The target was the death domain-containing protein from Muraenolepis orangiensis.

Target sequence: MPNKFNVRRGQDLSEIQLLQVAETLGQEWEQAAIYLKLSITDLDNIKAERQASVSMQKLKMLVLWKKQRPPGEATAQHLLSSLEDLKDLSCEARQILEEMMKE

Starting nanobody (the binder, numbered sequentially along its chain): QVQLQESGGGLVQAGGSLRLSCAASGSISSLLFMGWYRQAPGKEREQVAGIYKDGTLNYADSVKGRFTISRDNDTVYLQMNSLKPEDTAVYYCAAVSARRRRGSPLIKYWGQGTQVTVSS

Computed backbone of the complex, before any changes:
């Protein structure tokens, strides 16, 4: 794809940034996992870990999403685009991702 | 409220092909995912292939290039070519639906399973 418009390419989200996003997610986070193309097994394994708080489960979900992406395809823009049709996505999650896209 | 019915399993020699079908009925308009899982004896159930609501297809690495998933309305198909003995398993149709209420878990539906046996 030509880079004529030179849209600023975000870098892949760091684990600190993923934690910040995870902290904004609400009860919709399991639906988010499916929109992010995680498998039923991935989600079940995340939820079965008895020591993990819900906050840790949300972070593990996002970390797994990033691990499944090719380098350069786990940016804030990619994450926001993947969740575009999730109407229950928290306003805070949408806002923080939009801010991360601007750096 | 979703029922899944698999068909198409059986015994086939290595290198052969089978086509699995899964018919969904009930409240299917809310499905986020339909696909196939398999479980071999002594192993955990694993995702083989799936179709997400936006049309994205996923495949396990072990079946890429040999298996093809497709959907026609409320029926999902798995075309399995170049079958190997290690593909022997019970294959399950699976579906995931969103709950309309916030805070509710995802609803997962499973078929009864169909045996696929690949002999050498």
């Amino acid at each position: 794809m030509p880079n004529k418009f030179n849209v600023r390419r975000g870098q892949d989200l760091s684990e600190i940034q993923l934690l910040q996003v995870a902290e904004t997610l609400g009860q919709e986070w399991e639906q988010a996992a499916i929109y992010l193309k995680l498998s039923i097994t991935d989600l079940d394994n995340i939820k079965a870990e008895r020591q993990a708080s819900v906050s840790m489960q949300k972070l593990k979900m996002l970390v797994l999403w990033k691990k499944q992406r090719p380098p350069g395809e786990a940016t804030a823009q990619h994450l926001l685009s993947s969740l575009e049709d999730l109407k229950d996505l928290s306003c805070e999650a949408r806002q923080i991702l939009e801010e991360m896209m601007k750096e | 409220q979703v029922q899944l019915q698999e068909s198409g399993g059986g015994l086939v020699q290595a290198g052969g092909s089978l086509r699995l079908s899964c018919a969904a009925s009930g409240s299917i308009s809310s499905l986020l995912f339909m696909g196939w899982y398999r479980q071999a004896p002594g192993k955990e159930r694993e995702q083989v292939a799936g179709i997400y609501k936006d049309g994205t297809l996923n495949y396990a690495d072990s079946v890429k290039g040999r298996f093809t998933i497709s959907r026609d309305n409320d029926t999902v198909y798995l075309q399995m070519n170049s079958l190997k003995p290690e593909d022997t398993a019970v294959y399950y149709c699976a579906a995931v639906s969103a709950r309309r209420r916030r805070g509710s878990p995802l609803i997962k539906y499973w078929g009864q399973g169909t045996q696929v046996t690949v002999s050498s």

All structures and binding outcomes described here were predicted, and no affinity measurements support them.

In step 1, the sequence containing L106→V in CDR3 was predicted to bind more tightly than the starting design. Leucine had rested against target E30, Q31 and I34, whereas the shorter valine reached only E30 and Q31. A compact side chain may have fitted this helical surface better, although the contacts alone did not explain the gain. The variant became the parent sequence, the best design so far and the basis for further mutation.

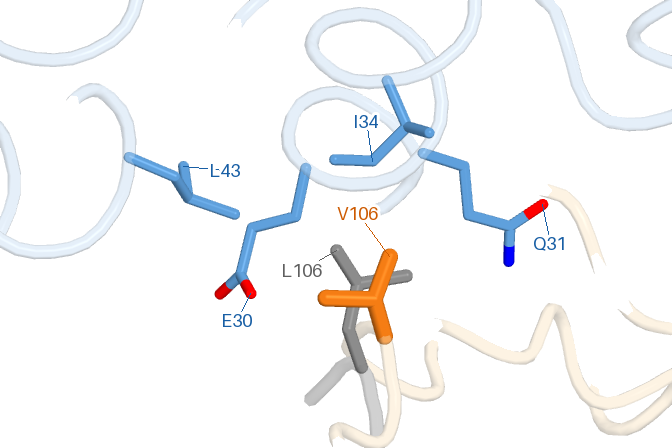
L106→V near target E30, Q31, I34 and L43, with the old side chain in gray, the new one in orange and target residues in blue. These views use one predicted model apiece and draw its polar contacts as dashes; the text goes by what most predictions agree on, which may be fewer bonds.

In step 2, the affinity of the CDR3 variant K108→Q was estimated to be far below that of the parent sequence. Lysine had lain against target I40 and formed a salt bridge with target D44. With neutral glutamine, no reliable binding arrangement emerged, suggesting that the charge pair helped to anchor the nanobody. K108 was retained.

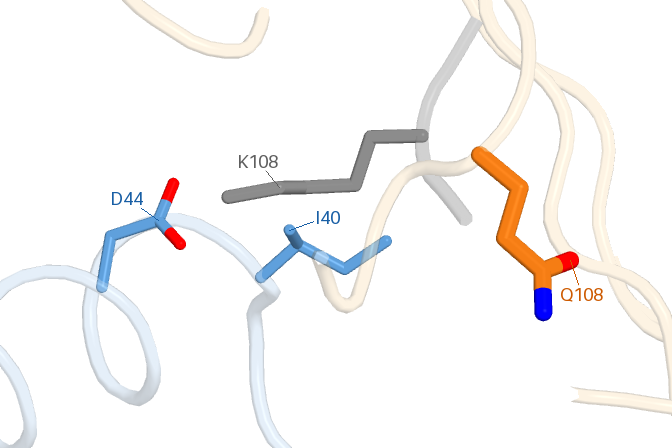
K108→Q with target I40 and D44.

In step 3, modelling indicated that M34→I in CDR1 strengthened the interface. Neither methionine nor isoleucine made persistent contact with the target, so the contacts offered no explanation. The branched, less flexible isoleucine may have supported the neighbouring binding residues from within the nanobody. The mutation was carried forward.

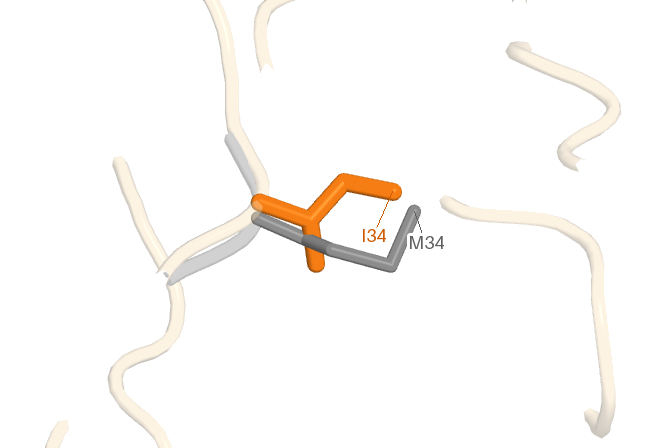
M34→I in the binder, with no target residue close enough to be shown.

In step 4, V96→F in CDR3 was predicted to make binding much weaker. Valine had made hydrophobic contact with target I34 and I40, and the phenylalanine variant could not be placed on the target with confidence. The ring was probably too bulky for the space beside these isoleucines, and the mutation was discarded.

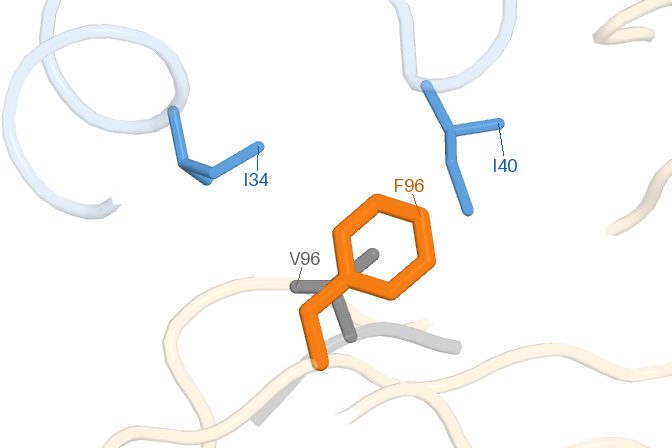
V96→F with target I34 and I40.

In step 5, the sequence containing L32→Y in CDR1 bound far more loosely in the prediction. Like leucine, tyrosine touched target I34 and Y35, and binder V106 gained contact with target I34. However, binder Y52 lost its contact with that isoleucine and its hydrogen bond to the backbone of target L38. The larger side chain appeared to keep its own partners at the expense of Y52, and L32 was retained.

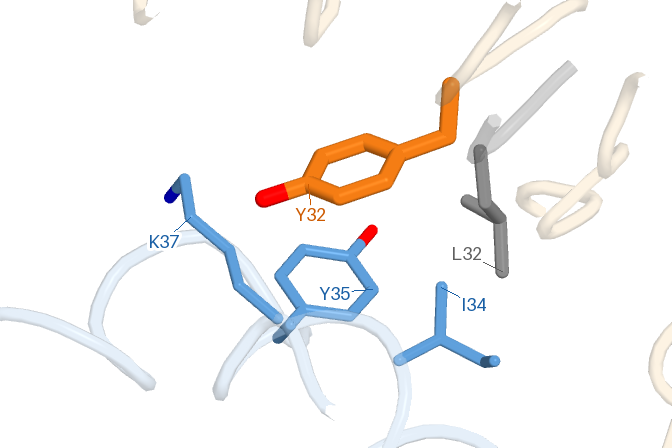
L32→Y with target I34, Y35 and K37.

In step 6, the estimated affinity of the CDR2 variant D54→E was lower than that of the parent sequence. Both acids formed a salt bridge with target K37, so the loss was not evident from the contacts. The longer, more flexible glutamate may have paid a greater cost to hold the same pairing. D54 was kept.

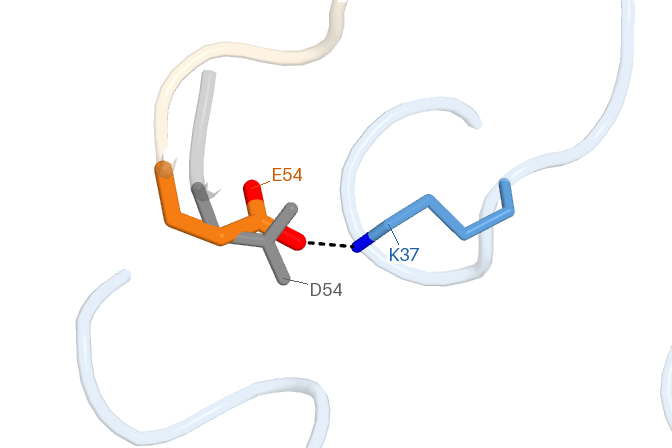
D54→E with target K37.

In step 7, the model indicated that Y52→S in CDR2 weakened the interface. Tyrosine had lain against target I34 and K37 while hydrogen bonding to the backbone of K37 and L38. The variant adopted a different pose, in which serine met target C91 and Q95 instead. Serine retained a hydroxyl group but presumably lacked the reach and ring surface needed at the original site. The mutation was not adopted.

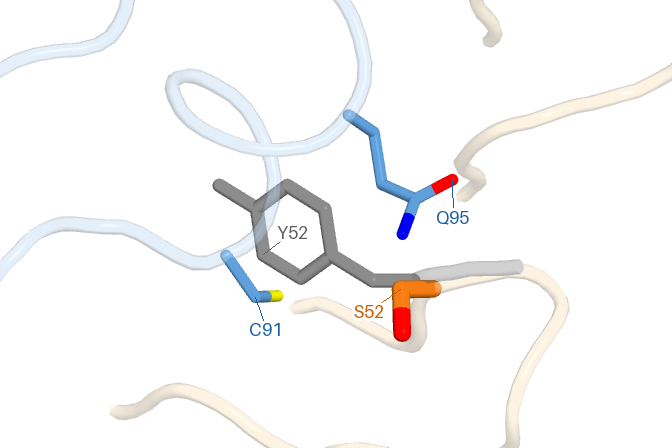
Y52→S with target C91 and Q95, the earlier binder being superimposed on the new pose.

In step 8, G103→R in CDR3 made little difference to predicted binding. The glycine backbone had hydrogen bonded to target D88 in the parent sequence, whereas arginine lay against target Q27. The exchange suggested that this part of the loop could accommodate a large side chain without profiting from it. The parent sequence was unchanged.

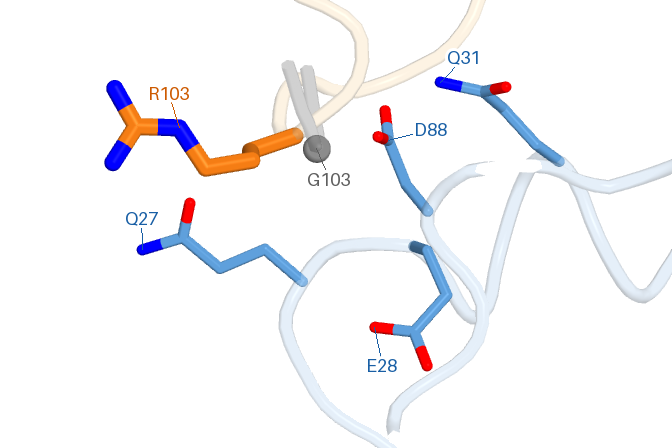
G103→R with target Q27, E28, Q31 and D88.

In step 9, the sequence containing T56→H in CDR2 was predicted to bind about as tightly as the parent sequence. Histidine rested against target K37, as threonine had, and its ring apparently added nothing useful. T56 was kept.

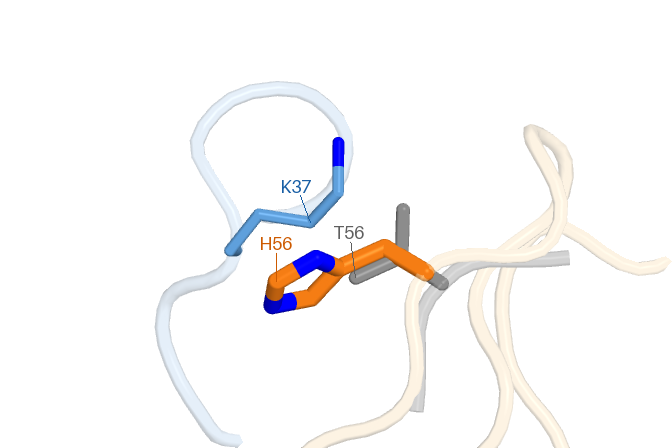
T56→H with target K37.

In step 10, the affinity of the L32→A variant was estimated to be far lower than that of the parent sequence. Alanine only grazed target I34 and Y35, which leucine had covered. Binder Y52 also lost its contact with target I34 and its hydrogen bonds to the backbone of K37 and L38. Together with step 5, this suggested that position 32 needed a side chain of about leucine's size to keep Y52 seated. The mutation was discarded.

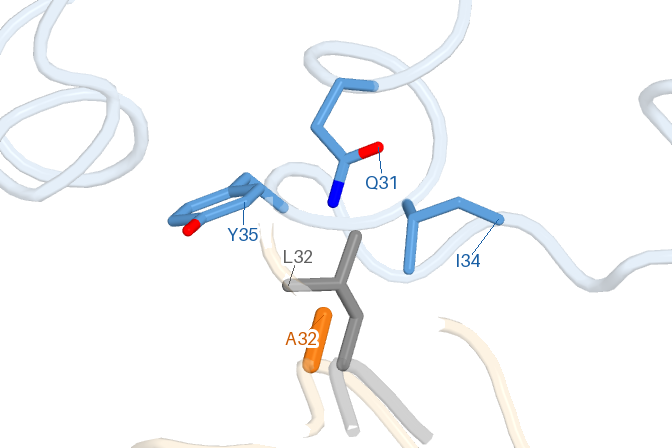
L32→A with target Q31, I34 and Y35.

In step 11, modelling indicated that Y52→Q greatly weakened the interface. No dependable pose was obtained to replace the one in which tyrosine engaged target I34, K37 and L38. Glutamine can form hydrogen bonds, but it probably could not substitute for a rigid ring that also supplied a broad packing surface. Y52 was retained.

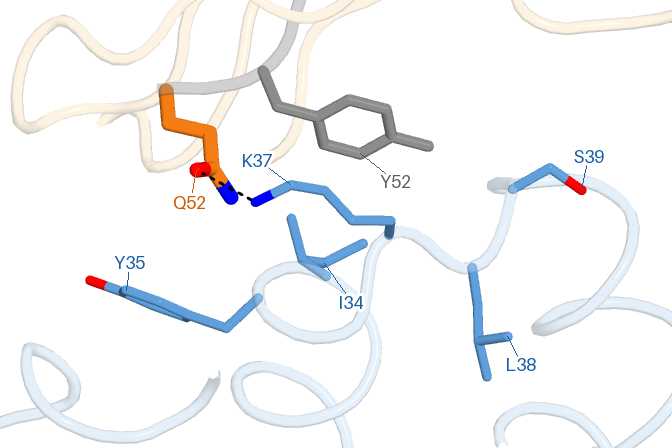
Y52→Q with target I34, Y35, K37, L38 and S39.

In step 12, P105→G in CDR3 was predicted to make binding stronger. Proline had only brushed target E30, whereas glycine formed a backbone hydrogen bond with target Q31. Replacing proline frees the backbone and restores an amide hydrogen, either of which could have enabled this bond. The mutation joined L106→V and M34→I in the parent sequence.

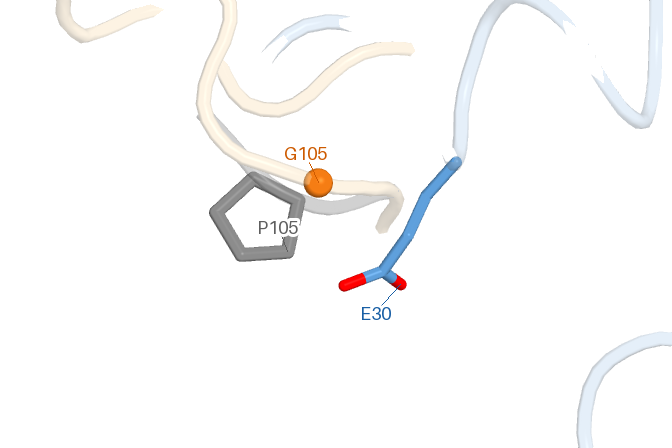
P105→G with target E30.

In step 13, the sequence containing V96→P was predicted to bind far more loosely. Valine had contacted target I40 in the updated parent sequence, and the proline variant gave no trustworthy pose. Although similar to valine in size, proline constrains the backbone and may have distorted the base of CDR3. It was not carried forward.

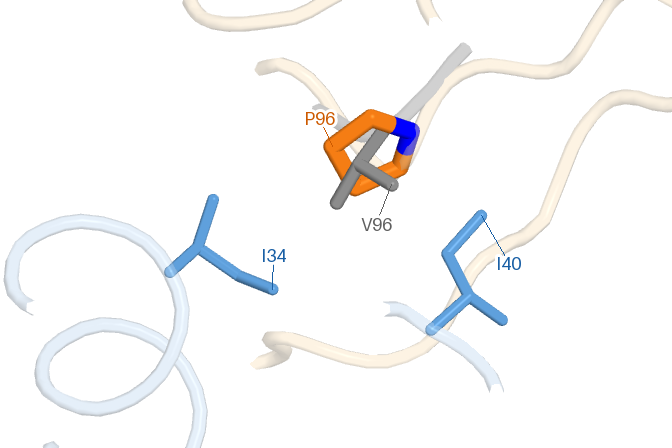
V96→P with target I34 and I40, the variant being superimposed on the earlier design's pose.

In step 14, the estimated affinity of the CDR3 variant S104→G was close to that of the parent sequence. Serine and glycine both made only marginal contact with target Q27 and Q31, so the serine side chain seemed to contribute little. The parent sequence kept S104.

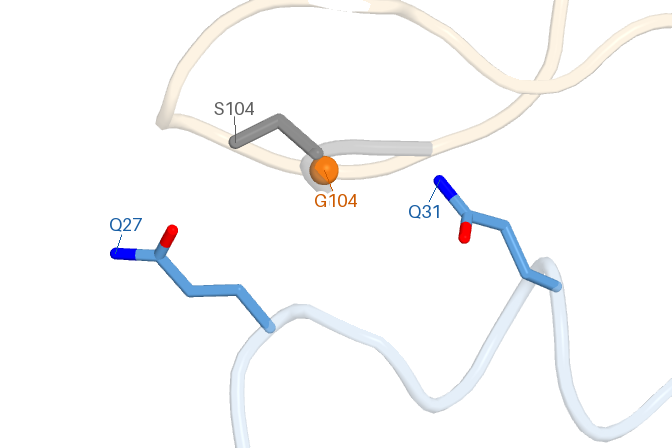
S104→G with target Q27 and Q31.

In step 15, K108→Q was applied to the current parent sequence, and the model indicated that it severely weakened the interface. Lysine had still contacted target I40 and paired with D44, and glutamine again left the pose uncertain. The mutations adopted since step 2 had apparently not made the positive charge dispensable, and K108 stayed.

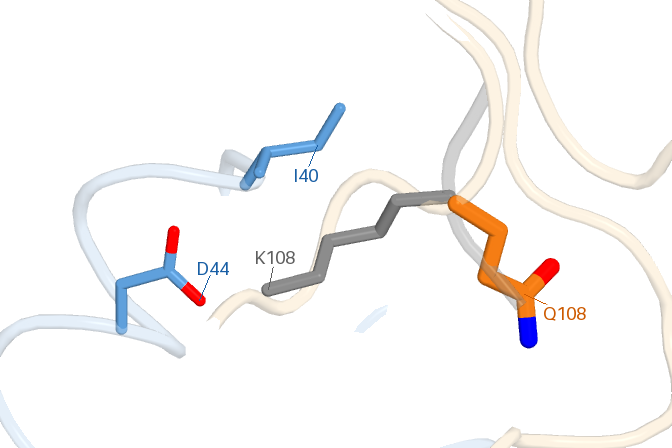
K108→Q with target I40 and D44, the variant being superimposed on the earlier design's pose.

In step 16, T56→S left predicted binding essentially unchanged. Without threonine's methyl group, the contact with target K37 became marginal. Since both histidine and serine were tolerated, this contact was probably of minor importance. The mutation was not adopted.

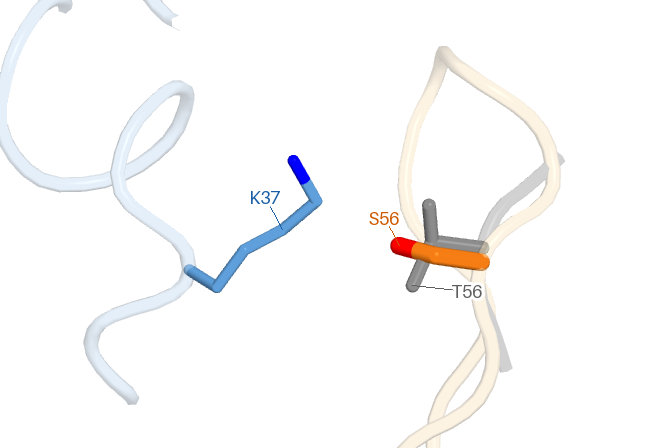
T56→S with target K37.

In step 17, the sequence containing G103→N was predicted to bind with similar tightness to the parent sequence. Glycine had by then only grazed target Q27, while asparagine rested against target D88. Binder framework residue R45 also gained a backbone hydrogen bond with target T41. As in step 8, new contacts brought no clear benefit, and G103 was kept.

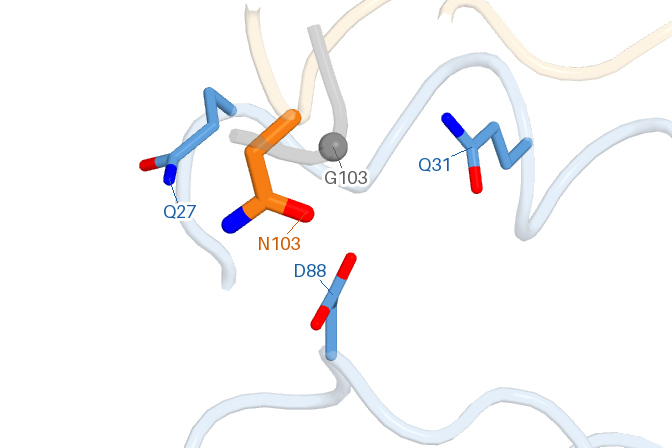
G103→N with target Q27, Q31 and D88.

In step 18, the affinity of the Y52→L variant was estimated to be far below that of the parent sequence. Leucine still touched target K37, but lacked tyrosine's contact with I34 and its hydrogen bonds to the target backbone. Binder L32 also lost target I34, and binder D54 and T56 both lost K37. A new backbone hydrogen bond between binder R45 and target T41 did not compensate. Tyrosine thus appeared to organize the surrounding contacts in a way that hydrophobicity alone could not, and it was retained.

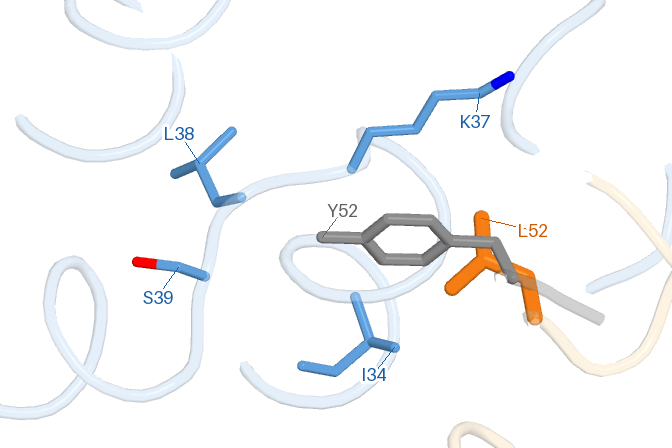
Y52→L with target I34, K37, L38 and S39.

In step 19, modelling indicated that V96→M weakened the interface, although less than phenylalanine or proline had. Methionine reached target I34 as well as I40, which valine already contacted. The added contact did not account for the loss, but all the substitutions here were consistent with a site suited to valine's short, branched shape. V96 was kept.

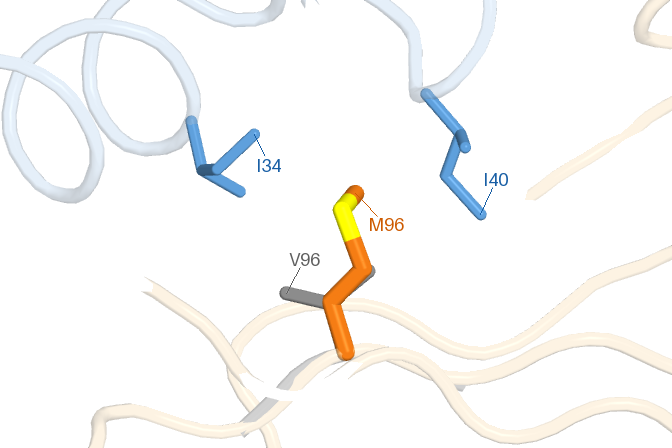
V96→M with target I34 and I40.

The best design overall was that of step 12, carrying M34→I, P105→G and L106→V. It was predicted to bind far more strongly than the starting nanobody, and its interface was modelled with confidence.

Final sequence: QVQLQESGGGLVQAGGSLRLSCAASGSISSLLFIGWYRQAPGKEREQVAGIYKDGTLNYADSVKGRFTISRDNDTVYLQMNSLKPEDTAVYYCAAVSARRRRGSGVIKYWGQGTQVTVSS

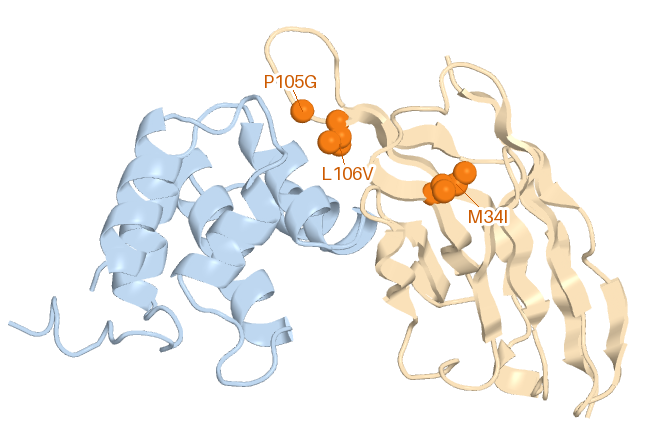
The final complex, with the target in pale blue, the binder in pale orange and the side chains that differ from the start as orange spheres.

Overall, the predictions favored close-fitting hydrophobic side chains around target I34, Y35 and I40, supported by charge pairs. Leucine suited binder position 32, against target Q31, I34 and Y35, and valine suited position 96, against target I40. Binder framework residues Y37 and W110 also contacted I40, but were not varied. The target's K37–L38 loop was best met by tyrosine at binder position 52, combining ring packing with hydrogen bonds to the target backbone. The preferred salt bridges joined binder D54 to target K37 and binder K108 to target D44.

Near target E30 and Q31, the predictions favored glycine at binder position 105 and valine at 106, while isoleucine was preferred at binder position 34, without direct contact. Binder positions 56, 103 and 104 tolerated the substitutions tried but gained nothing from them. The changes to avoid, on these predictions, were removing the charge at 108, replacing Y52, lengthening D54, making position 32 much larger or smaller, and placing a larger residue or proline at 96.